A nanobody against the edge of a cupin domain

The target is a cupin type-2 domain-containing protein from Actinomycetes, possibly one domain of it: MVRWEQYGLGATMPFQAMWYSVPPGDESPIDQHPELELSIVVAGTAHVLAGGTEIEVPHGNAFLLDSSEAHVVQNRSADEVLTVFSAYWYPEAAAAAAGALAQQAAGPALTVTAGHD

The starting binder is a nanobody of 124 residues: QVQLVESGGGLVQAGDSLRVSCAGSGFTFINYAMGWFRQAPGKEREFVASITGSGLANYADSVRGRFTISRDNAESMMYLQMNSLKPEDTAVYYCAAREKGIGGYYAPESYKYWGQGTQVTVSS

The two are predicted to dock like this:
């Protein structure tokens, strides 16, 4: 788990971060959590299953998972390890940070990009 | 506590199809990757196929294209559909379960739980 110090955002912005690896032909735990998740593919290619949809995320790209969205990340490669960096935060914390800048009403506005997640 | 029980083995002729099943109990089925291994007399147990909780399948080269692994997480069942059977497929078939991310899907030592096996015999 990697913690980030806040810069330029005022109050402390608590979030958690981690690195994980998925061996060839394997997958992450099937997971669901209240935190929003931003994940960056550092090496390999992720196949992300969420909400009955599937997206392919090559290295150097990212995916965002909505609050409480059930998901799993597959590594379909026969020989490459998938490495992912993930950051997690509560929607309330995101709303508080955005409120310092001009926050709107809570709700589905926190949903990002189709196909994920 | 944890149990894996295979069924559906039998005697068939070369070219026939057969489906073997594995019933799991005593653990949260979807959280485990499942596998089929087989052992012929006088030989070491070998990998046949595996499937993750979300349905990602892997196959030994000797069975790819002929065998299909599947799972039904709601019923805690795993299946192996074996088509175009050959005498070389004759073995005891074992169901196994492993925690994800530990060892390799092909390695028997990576699997924590094992069934008793079901005999498949393919006559020429």
């Amino acid at each position: 788990m990697v913690r980030w110090e806040q810069y330029g955002l005022g109050a402390t912005m608590p979030f958690q971060a981690m690195w994980y690896s998925v061996p060839p032909g394997d997958e992450s735990p099937i997971d669901q959590h209240p935190e929003l998740e931003l994940s960056i593919v550092v090496a390999g290619t992720a196949h992300v299953l969420a909400g009955g949809t599937e997206i392919e995320v090559p290295h150097g790209n990212a995916f965002l998972l909505d609050s409480s969205e059930a998901h799993v990340v597959q590594n379909r490669s026969a020989d490459e390890v998938l490495t992912v960096f993930s950051a997690y935060w509560y929607p309330e914390a995101a709303a508080a940070a955005a409120g310092a800048l001009a926050q709107q009403a809570a709700g589905p506005a926190l949903t990002v990009t189709a196909g994920h997640d | 506590q944890v149990q894996l029980v295979e069924s559906g083995g039998g005697l068939v002729q070369a070219g026939d199809s057969l489906r073997v099943s594995c019933a799991g109990s005593g653990f949260t089925f979807i959280n485990y990757a499942m596998g089929w291994f087989r052992q012929a007399p006088g030989k070491e147990r070998e990998f046949v196929a595996s499937i993750t909780g979300s349905g990602l399948a892997n196959y030994a080269d000797s069975v790819r294209g002929r065998f299909t692994i599947s799972r039904d997480n709601a019923e805690s069942m795993m299946y192996l559909q074996m088509n175009s059977l050959k005498p070389e497929d004759t073995a005891v078939y074992y169901c196994a379960a492993r925690e994800k991310g530990i060892g390799g899907y092909y390695a028997p030592e990576s699997y924590k739980y094992w069934g008793q096996g079901t005999q498949v015999t393919v006559s020429s």

The site centres on target residues Gly25, Asp26 and Glu27, in a strand flanked by loop residues Pro23, Pro24, Ser28 and Ile30. Leu49, Val72, Gln74 and Asn75 lie in other strands, with Arg76 and Ala78 in a loop. The nanobody, numbered sequentially rather than by an antibody scheme, meets this surface with all three CDR loops. All structures and binding outcomes here are computed predictions, not experimental measurements. Each trial edits the best design so far, called the parent, and is compared with it.

Trial 1 is Thr52→Ala in CDR2. The threonine packs against target Asp26 and Glu27 and hydrogen bonds to Glu27. The variant is expected to be a much weaker binder, and no reliable bound arrangement emerges. Alanine has no hydroxyl to offer the acid and fills less space, either of which could matter.

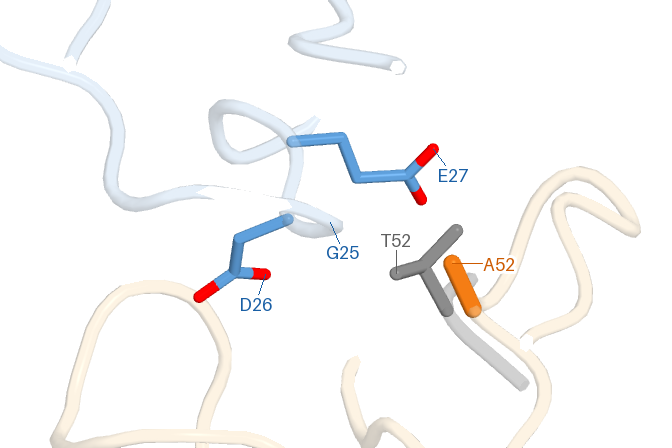
Thr52→Ala beside target Gly25, Asp26 and Glu27, with the old side chain gray, the new one orange and target residues blue. The close-ups each come from a single predicted structure, whose polar contacts are dashed; the discussion ignores those that don't recur across predictions.

Trial 2 makes Ile30→Leu in CDR1, where the binder's isoleucine rests on the target's own Ile30. Predicted binding is about the same, and the parent stays. Leucine keeps the contact, which apparently accepts either shape of aliphatic side chain.

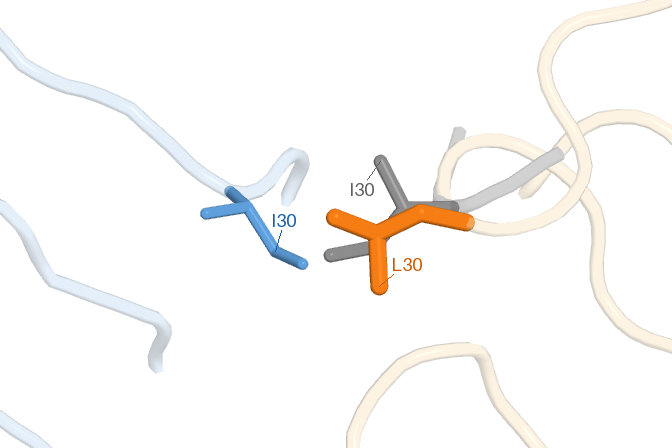
Binder Ile30→Leu beside target Ile30.

Trial 3 combines Ser54→Asp + Arg98→His + Lys100→Arg. In CDR2, Ser54 hydrogen bonds to target Glu27 and Gln74 and packs on Val72. In CDR3, Arg98 forms a salt bridge with Asp26, while Lys100 only grazes Asp26, Glu27, Ser28 and Ile30. A far weaker binder is expected, with no dependable placement on the target. An aspartate next to Glu27 and a mostly neutral histidine opposite Asp26 both look unfavorable, but the trial cannot apportion blame.

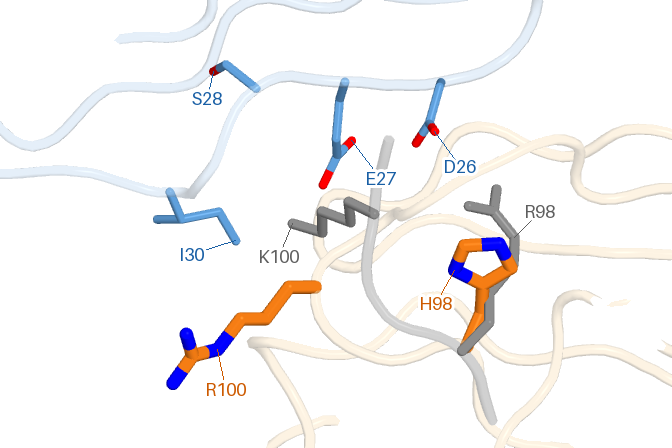
Lys100→Arg and Arg98→His, laid onto the parent's pose, with target Asp26, Glu27, Ser28 and Ile30.

Trial 4 is Gly53→Lys, at a CDR2 residue whose backbone hydrogen bonds to target Glu27. This is expected to bind much more weakly, and the complex is no longer modelled with confidence. A positive charge might seem to suit an acidic site, but the loop probably needs glycine's small size or backbone freedom here.

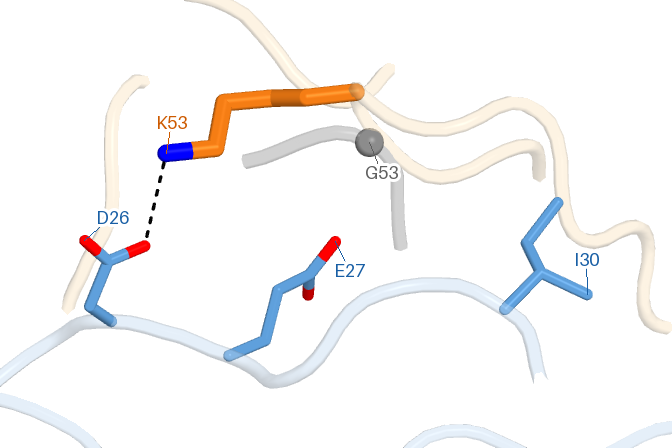
Gly53→Lys near target Asp26, Glu27 and Ile30.

Trial 5 returns to the threonine that lies against target Asp26 and Glu27, with Thr52→Leu. The prediction is again a much weaker binder, without a trustworthy pose. Both a smaller and a larger nonpolar residue fare badly, which suggests that the hydroxyl's bond to Glu27 matters, perhaps along with threonine's exact fit.

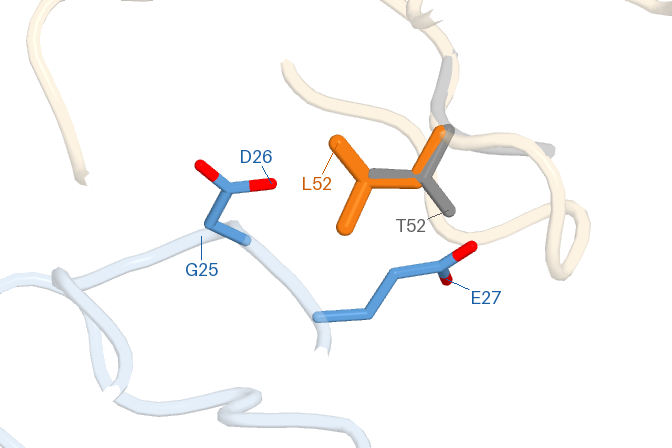
Thr52→Leu, laid onto the parent's pose, with target Gly25, Asp26 and Glu27.

Trial 6 takes Arg98→His alone, changing the salt-bridge partner of target Asp26. The variant is expected to be a weaker binder. Histidine makes no lasting contact with the target, presumably being too short and too seldom charged. The drop is smaller than in trial 3, so the other edits there seem to have added to the cost.

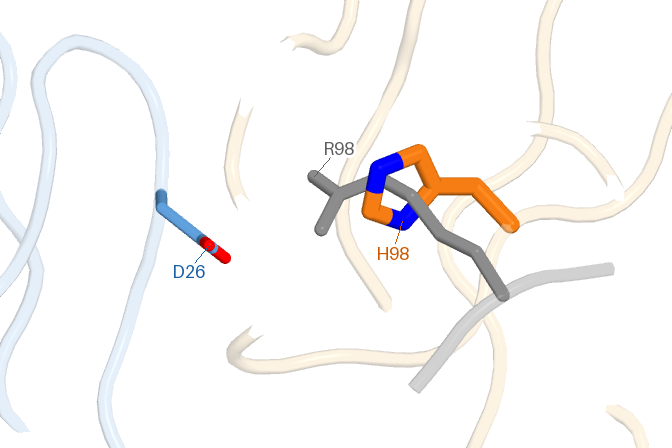
Arg98→His opposite target Asp26.

Trial 7 is Lys100→Asn, replacing the lysine that brushes target Asp26, Glu27, Ser28 and Ile30. This design is expected to be a stronger binder and becomes the parent. Asn100 packs on Glu27 and hydrogen bonds to it. The neighboring backbone engages too: Gly101 makes a main-chain hydrogen bond with Glu27, and Ile102 and Gly103 bond to Asp26. The shorter side chain probably lets CDR3 settle against the strand, which seems worth more than a loosely placed positive charge.

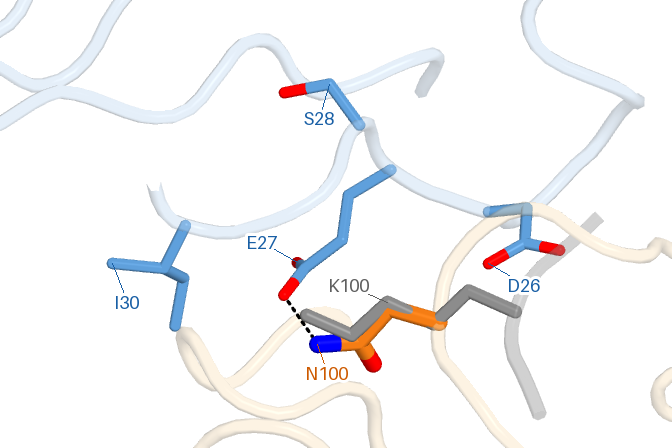
Lys100→Asn with target Asp26, Glu27, Ser28 and Ile30.

Trial 8 repeats Ile30→Leu on the new parent, where the isoleucine still lies against target Ile30. Expected binding hardly moves, and the edit is not kept. Leucine again makes the same contact, so the tolerance survives the change in CDR3.

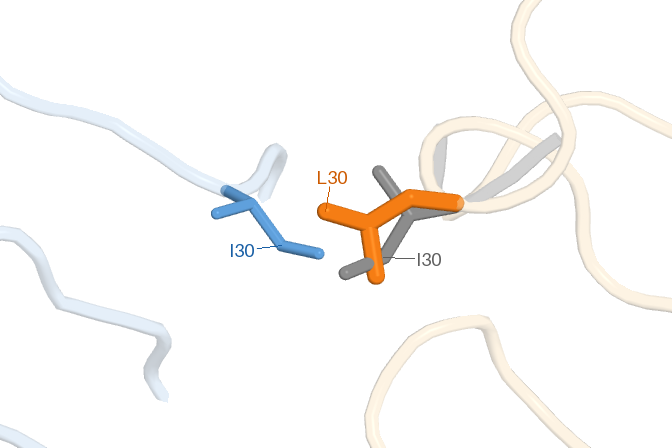
Binder Ile30→Leu in the Asn100 background, beside target Ile30.

Trial 9 combines Ala33→Ser + Arg98→Lys + Tyr106→Asp. Arg98 pairs with target Asp26, while Ala33 in CDR1 and Tyr106 in CDR3 have no persistent target contact. The result is expected to be a stronger binder, and all three edits carry forward. Lys98 keeps the salt bridge, Ser33 lightly touches Asp26, and Asp106 makes no steady contact. Meanwhile Ser54 leaves Val72, and the hydrogen bonds from Asn100 to Glu27 and from Ile102 to Asp26 drop out. The contacts do not explain the gain, and no single edit can claim it.

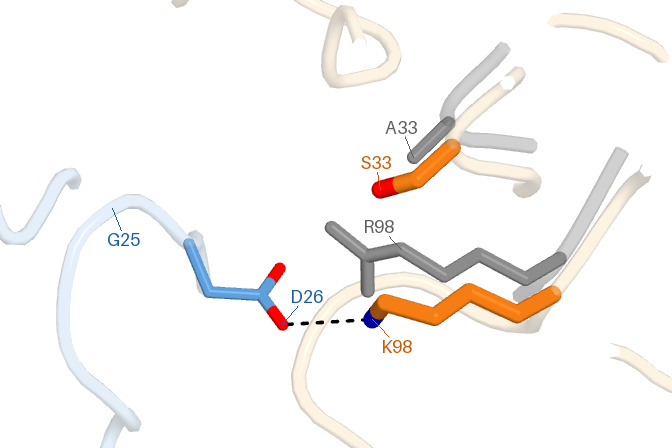
Arg98→Lys and Ala33→Ser near target Gly25 and Asp26.

Trial 10 is Ile30→Pro + Asn31→Gln + Leu56→Asn. Binder Ile30 packs on target Ile30, which Asn31 just reaches, and Leu56 in CDR2 lies across Gly25, Asp26, Gln74 and Arg76. The combination is expected to be a much weaker binder. Pro30 hardly meets target Ile30, although Gln31 packs on it and bonds to its backbone. Asn56 bonds to the backbone of Asn75 but retains packing only on Arg76. The new hydrogen bonds apparently fail to repay the lost nonpolar packing, and proline may also distort CDR1.

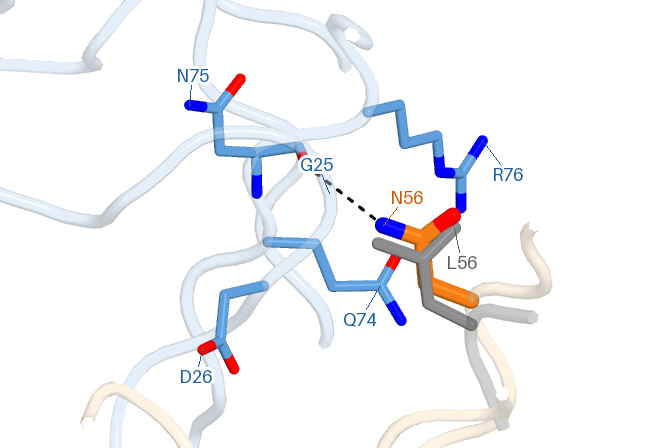
Leu56→Asn among target Gly25, Asp26, Gln74, Asn75 and Arg76.

Trial 11 makes Ile102→Thr, at a CDR3 residue that only skims target Asp26. A stronger binder is expected, and it takes over as parent. Thr102 itself makes only glancing contact with Pro23 and Asp26, but the backbone bond from Gly103 to Asp26 reappears, while Leu56 eases off Asp26. A smaller, polar side chain may sit more comfortably beside the acid and help the loop present its backbone.

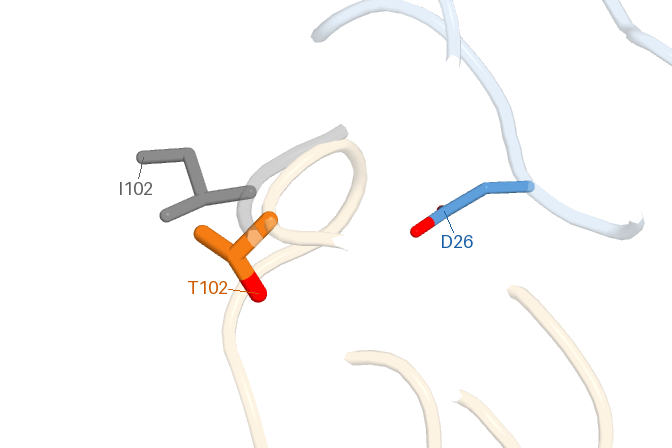
Ile102→Thr beside target Asp26.

Trial 12 is Leu56→Ile, where the leucine packs on target Gly25, Gln74 and Arg76. The isomer is expected to be a weaker binder. Ile56 keeps Gly25 and Gln74 and picks up Asp26, but loses Arg76. Branching closer to the backbone probably shortens its reach, so shape seems to count here as well as hydrophobicity.

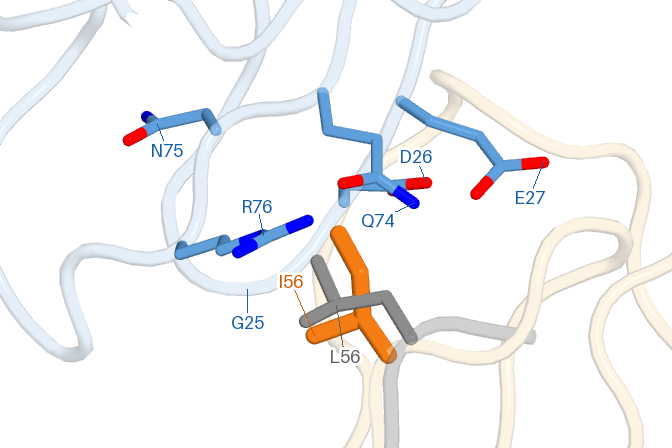
Leu56→Ile among target Gly25, Asp26, Glu27, Gln74, Asn75 and Arg76.

Trial 13 tries Lys112→Leu, at a CDR3 position with no regular target contact. Predicted binding is essentially unchanged, and the parent is retained. Leucine stays clear of the target too, which likely explains the indifference. Elsewhere, Leu56 regains its packing on Asp26 with no evident benefit.

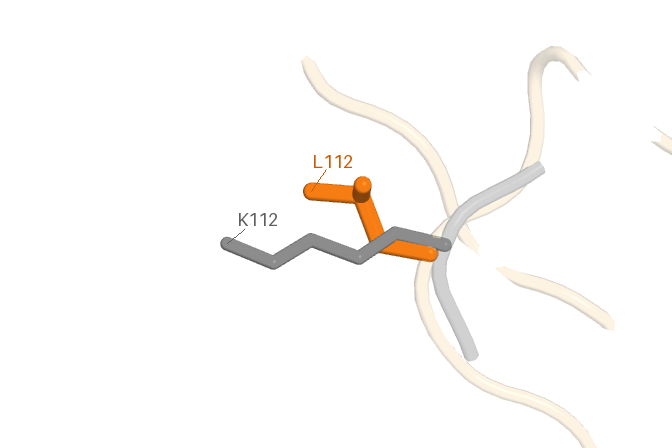
Lys112→Leu, with no target residue close enough to be drawn.

Trial 14 combines Lys98→Arg + Asn100→Gly + Thr102→Phe. Lys98 pairs with target Asp26, Asn100 packs on Glu27, and Thr102 grazes Pro23 and Asp26. This variant is expected to bind far more weakly. Arg98 still forms the salt bridge, but Gly100 only brushes Asp26 and Phe102 finds no stable contact. The main-chain bond between Gly101 and Glu27 disappears, as does the bond from Gly103 to Asp26. A shift of the loop away from the strand is the likely cause, though the edits cannot be separated.

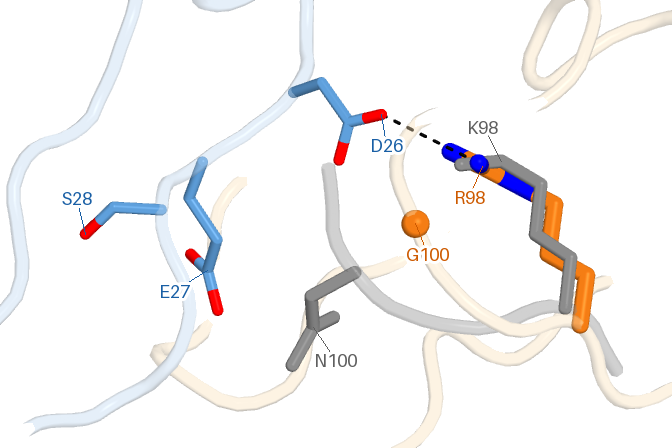
Asn100→Gly and Lys98→Arg with target Asp26, Glu27 and Ser28.

Trial 15 is Ser33→Tyr + Gly103→Ser + Tyr105→Pro. Ser33 lightly touches target Asp26, the Gly103 backbone bonds to that same aspartate, and Tyr105 in CDR3 covers Pro24 and Gly25. The expectation is a much weaker binder. Tyr33 packs on Asp26 and Glu27 and hydrogen bonds to both, and Ser54 returns to Val72. However, Ser103 loses contact, Pro105 scarcely reaches Pro24, the Lys98 salt bridge breaks, Thr52 leaves Asp26 and Asn100 leaves Glu27. The new ring may displace the partners of these acids, while the other two edits may reshape CDR3.

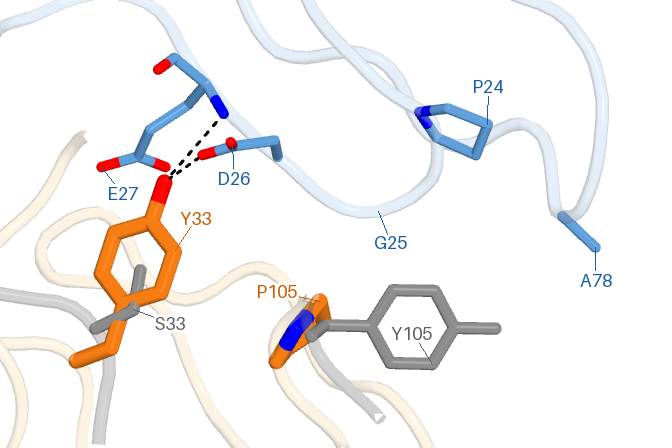
Ser33→Tyr and Tyr105→Pro with target Pro24, Gly25, Asp26, Glu27 and Ala78.

Trial 16 brings together Thr52→Ala + Ser54→Tyr + Leu56→Phe. Thr52 and Ser54 hydrogen bond to target Glu27, Ser54 also bonds to Gln74, and Leu56 packs on Gly25, Gln74 and Arg76. The design is expected to be a far weaker binder. Ala52 only packs on Glu27. Tyr54 keeps the backbone bond to Glu27 and spreads over that residue, Ile30, Leu49 and Val72, while Phe56 holds Gly25 and Arg76. Asn100 regains its bond to Glu27, but neither aromatic engages Gln74, and binder Ile30 comes off the target. The added packing seems not to replace the lost side-chain hydrogen bonds, and Thr52→Ala was already costly alone.

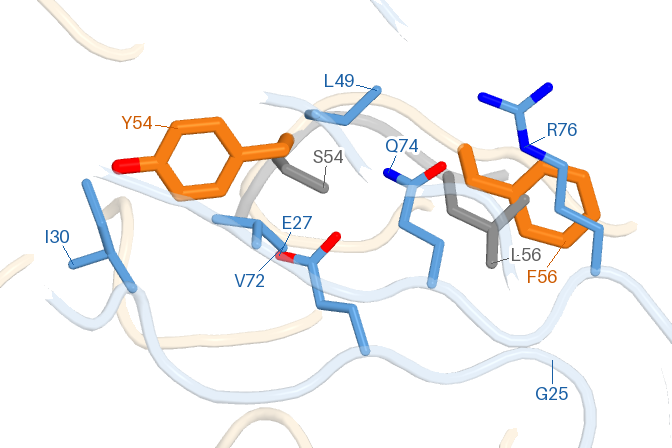
Ser54→Tyr and Leu56→Phe with target Gly25, Glu27, Ile30, Leu49, Val72, Gln74 and Arg76.

The best design overall comes from trial 11 and carries Ala33→Ser + Arg98→Lys + Lys100→Asn + Ile102→Thr + Tyr106→Asp. It is expected to be a much stronger binder than the start, and its interface is modelled with confidence.

Its sequence is: QVQLVESGGGLVQAGDSLRVSCAGSGFTFINYSMGWFRQAPGKEREFVASITGSGLANYADSVRGRFTISRDNAESMMYLQMNSLKPEDTAVYYCAAKENGTGGYDAPESYKYWGQGTQVTVSS

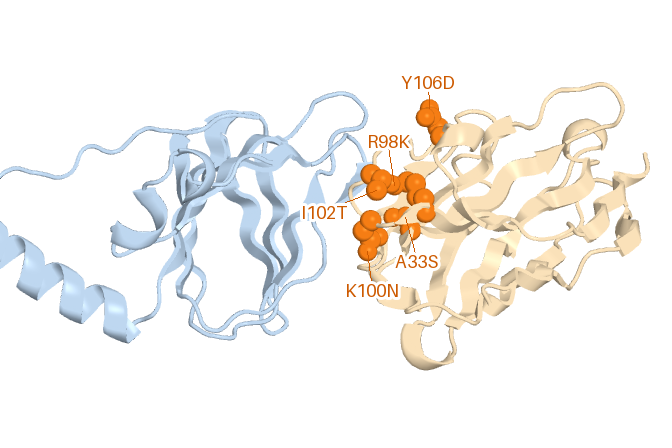
The final complex, with the target pale blue, the binder pale orange and the side chains that differ from the start as orange spheres.

The predictions favor a binder that surrounds target Asp26 and Glu27 with well-placed hydrogen-bonding groups, many of them from the backbone. In CDR2, that means threonine at 52 and glycine at 53, with Ser54 bridging Glu27 and Gln74 and Asn58 bonding to the backbone of Gly25. In CDR3, it means a long cationic side chain at 98, lysine or arginine, and compact polar residues, Asn100 and Thr102, alongside Gly101 and Gly103, whose backbones meet the acids. Around this polar centre, the favored packing comes from Leu56 reaching Gln74 and Arg76, Tyr105 over Pro24 and Gly25, and isoleucine or leucine at binder position 30.

The predictions argue against nonpolar replacements at 52, lysine at 53, histidine at 98 and isoleucine at 56. Aromatics at 33, 54, 56 or 102, prolines at 30 or 105 and an acid at 54 are also suspect, although each was tried only with other edits. Above all, they disfavor buying new contacts at the expense of the existing network around Asp26 and Glu27.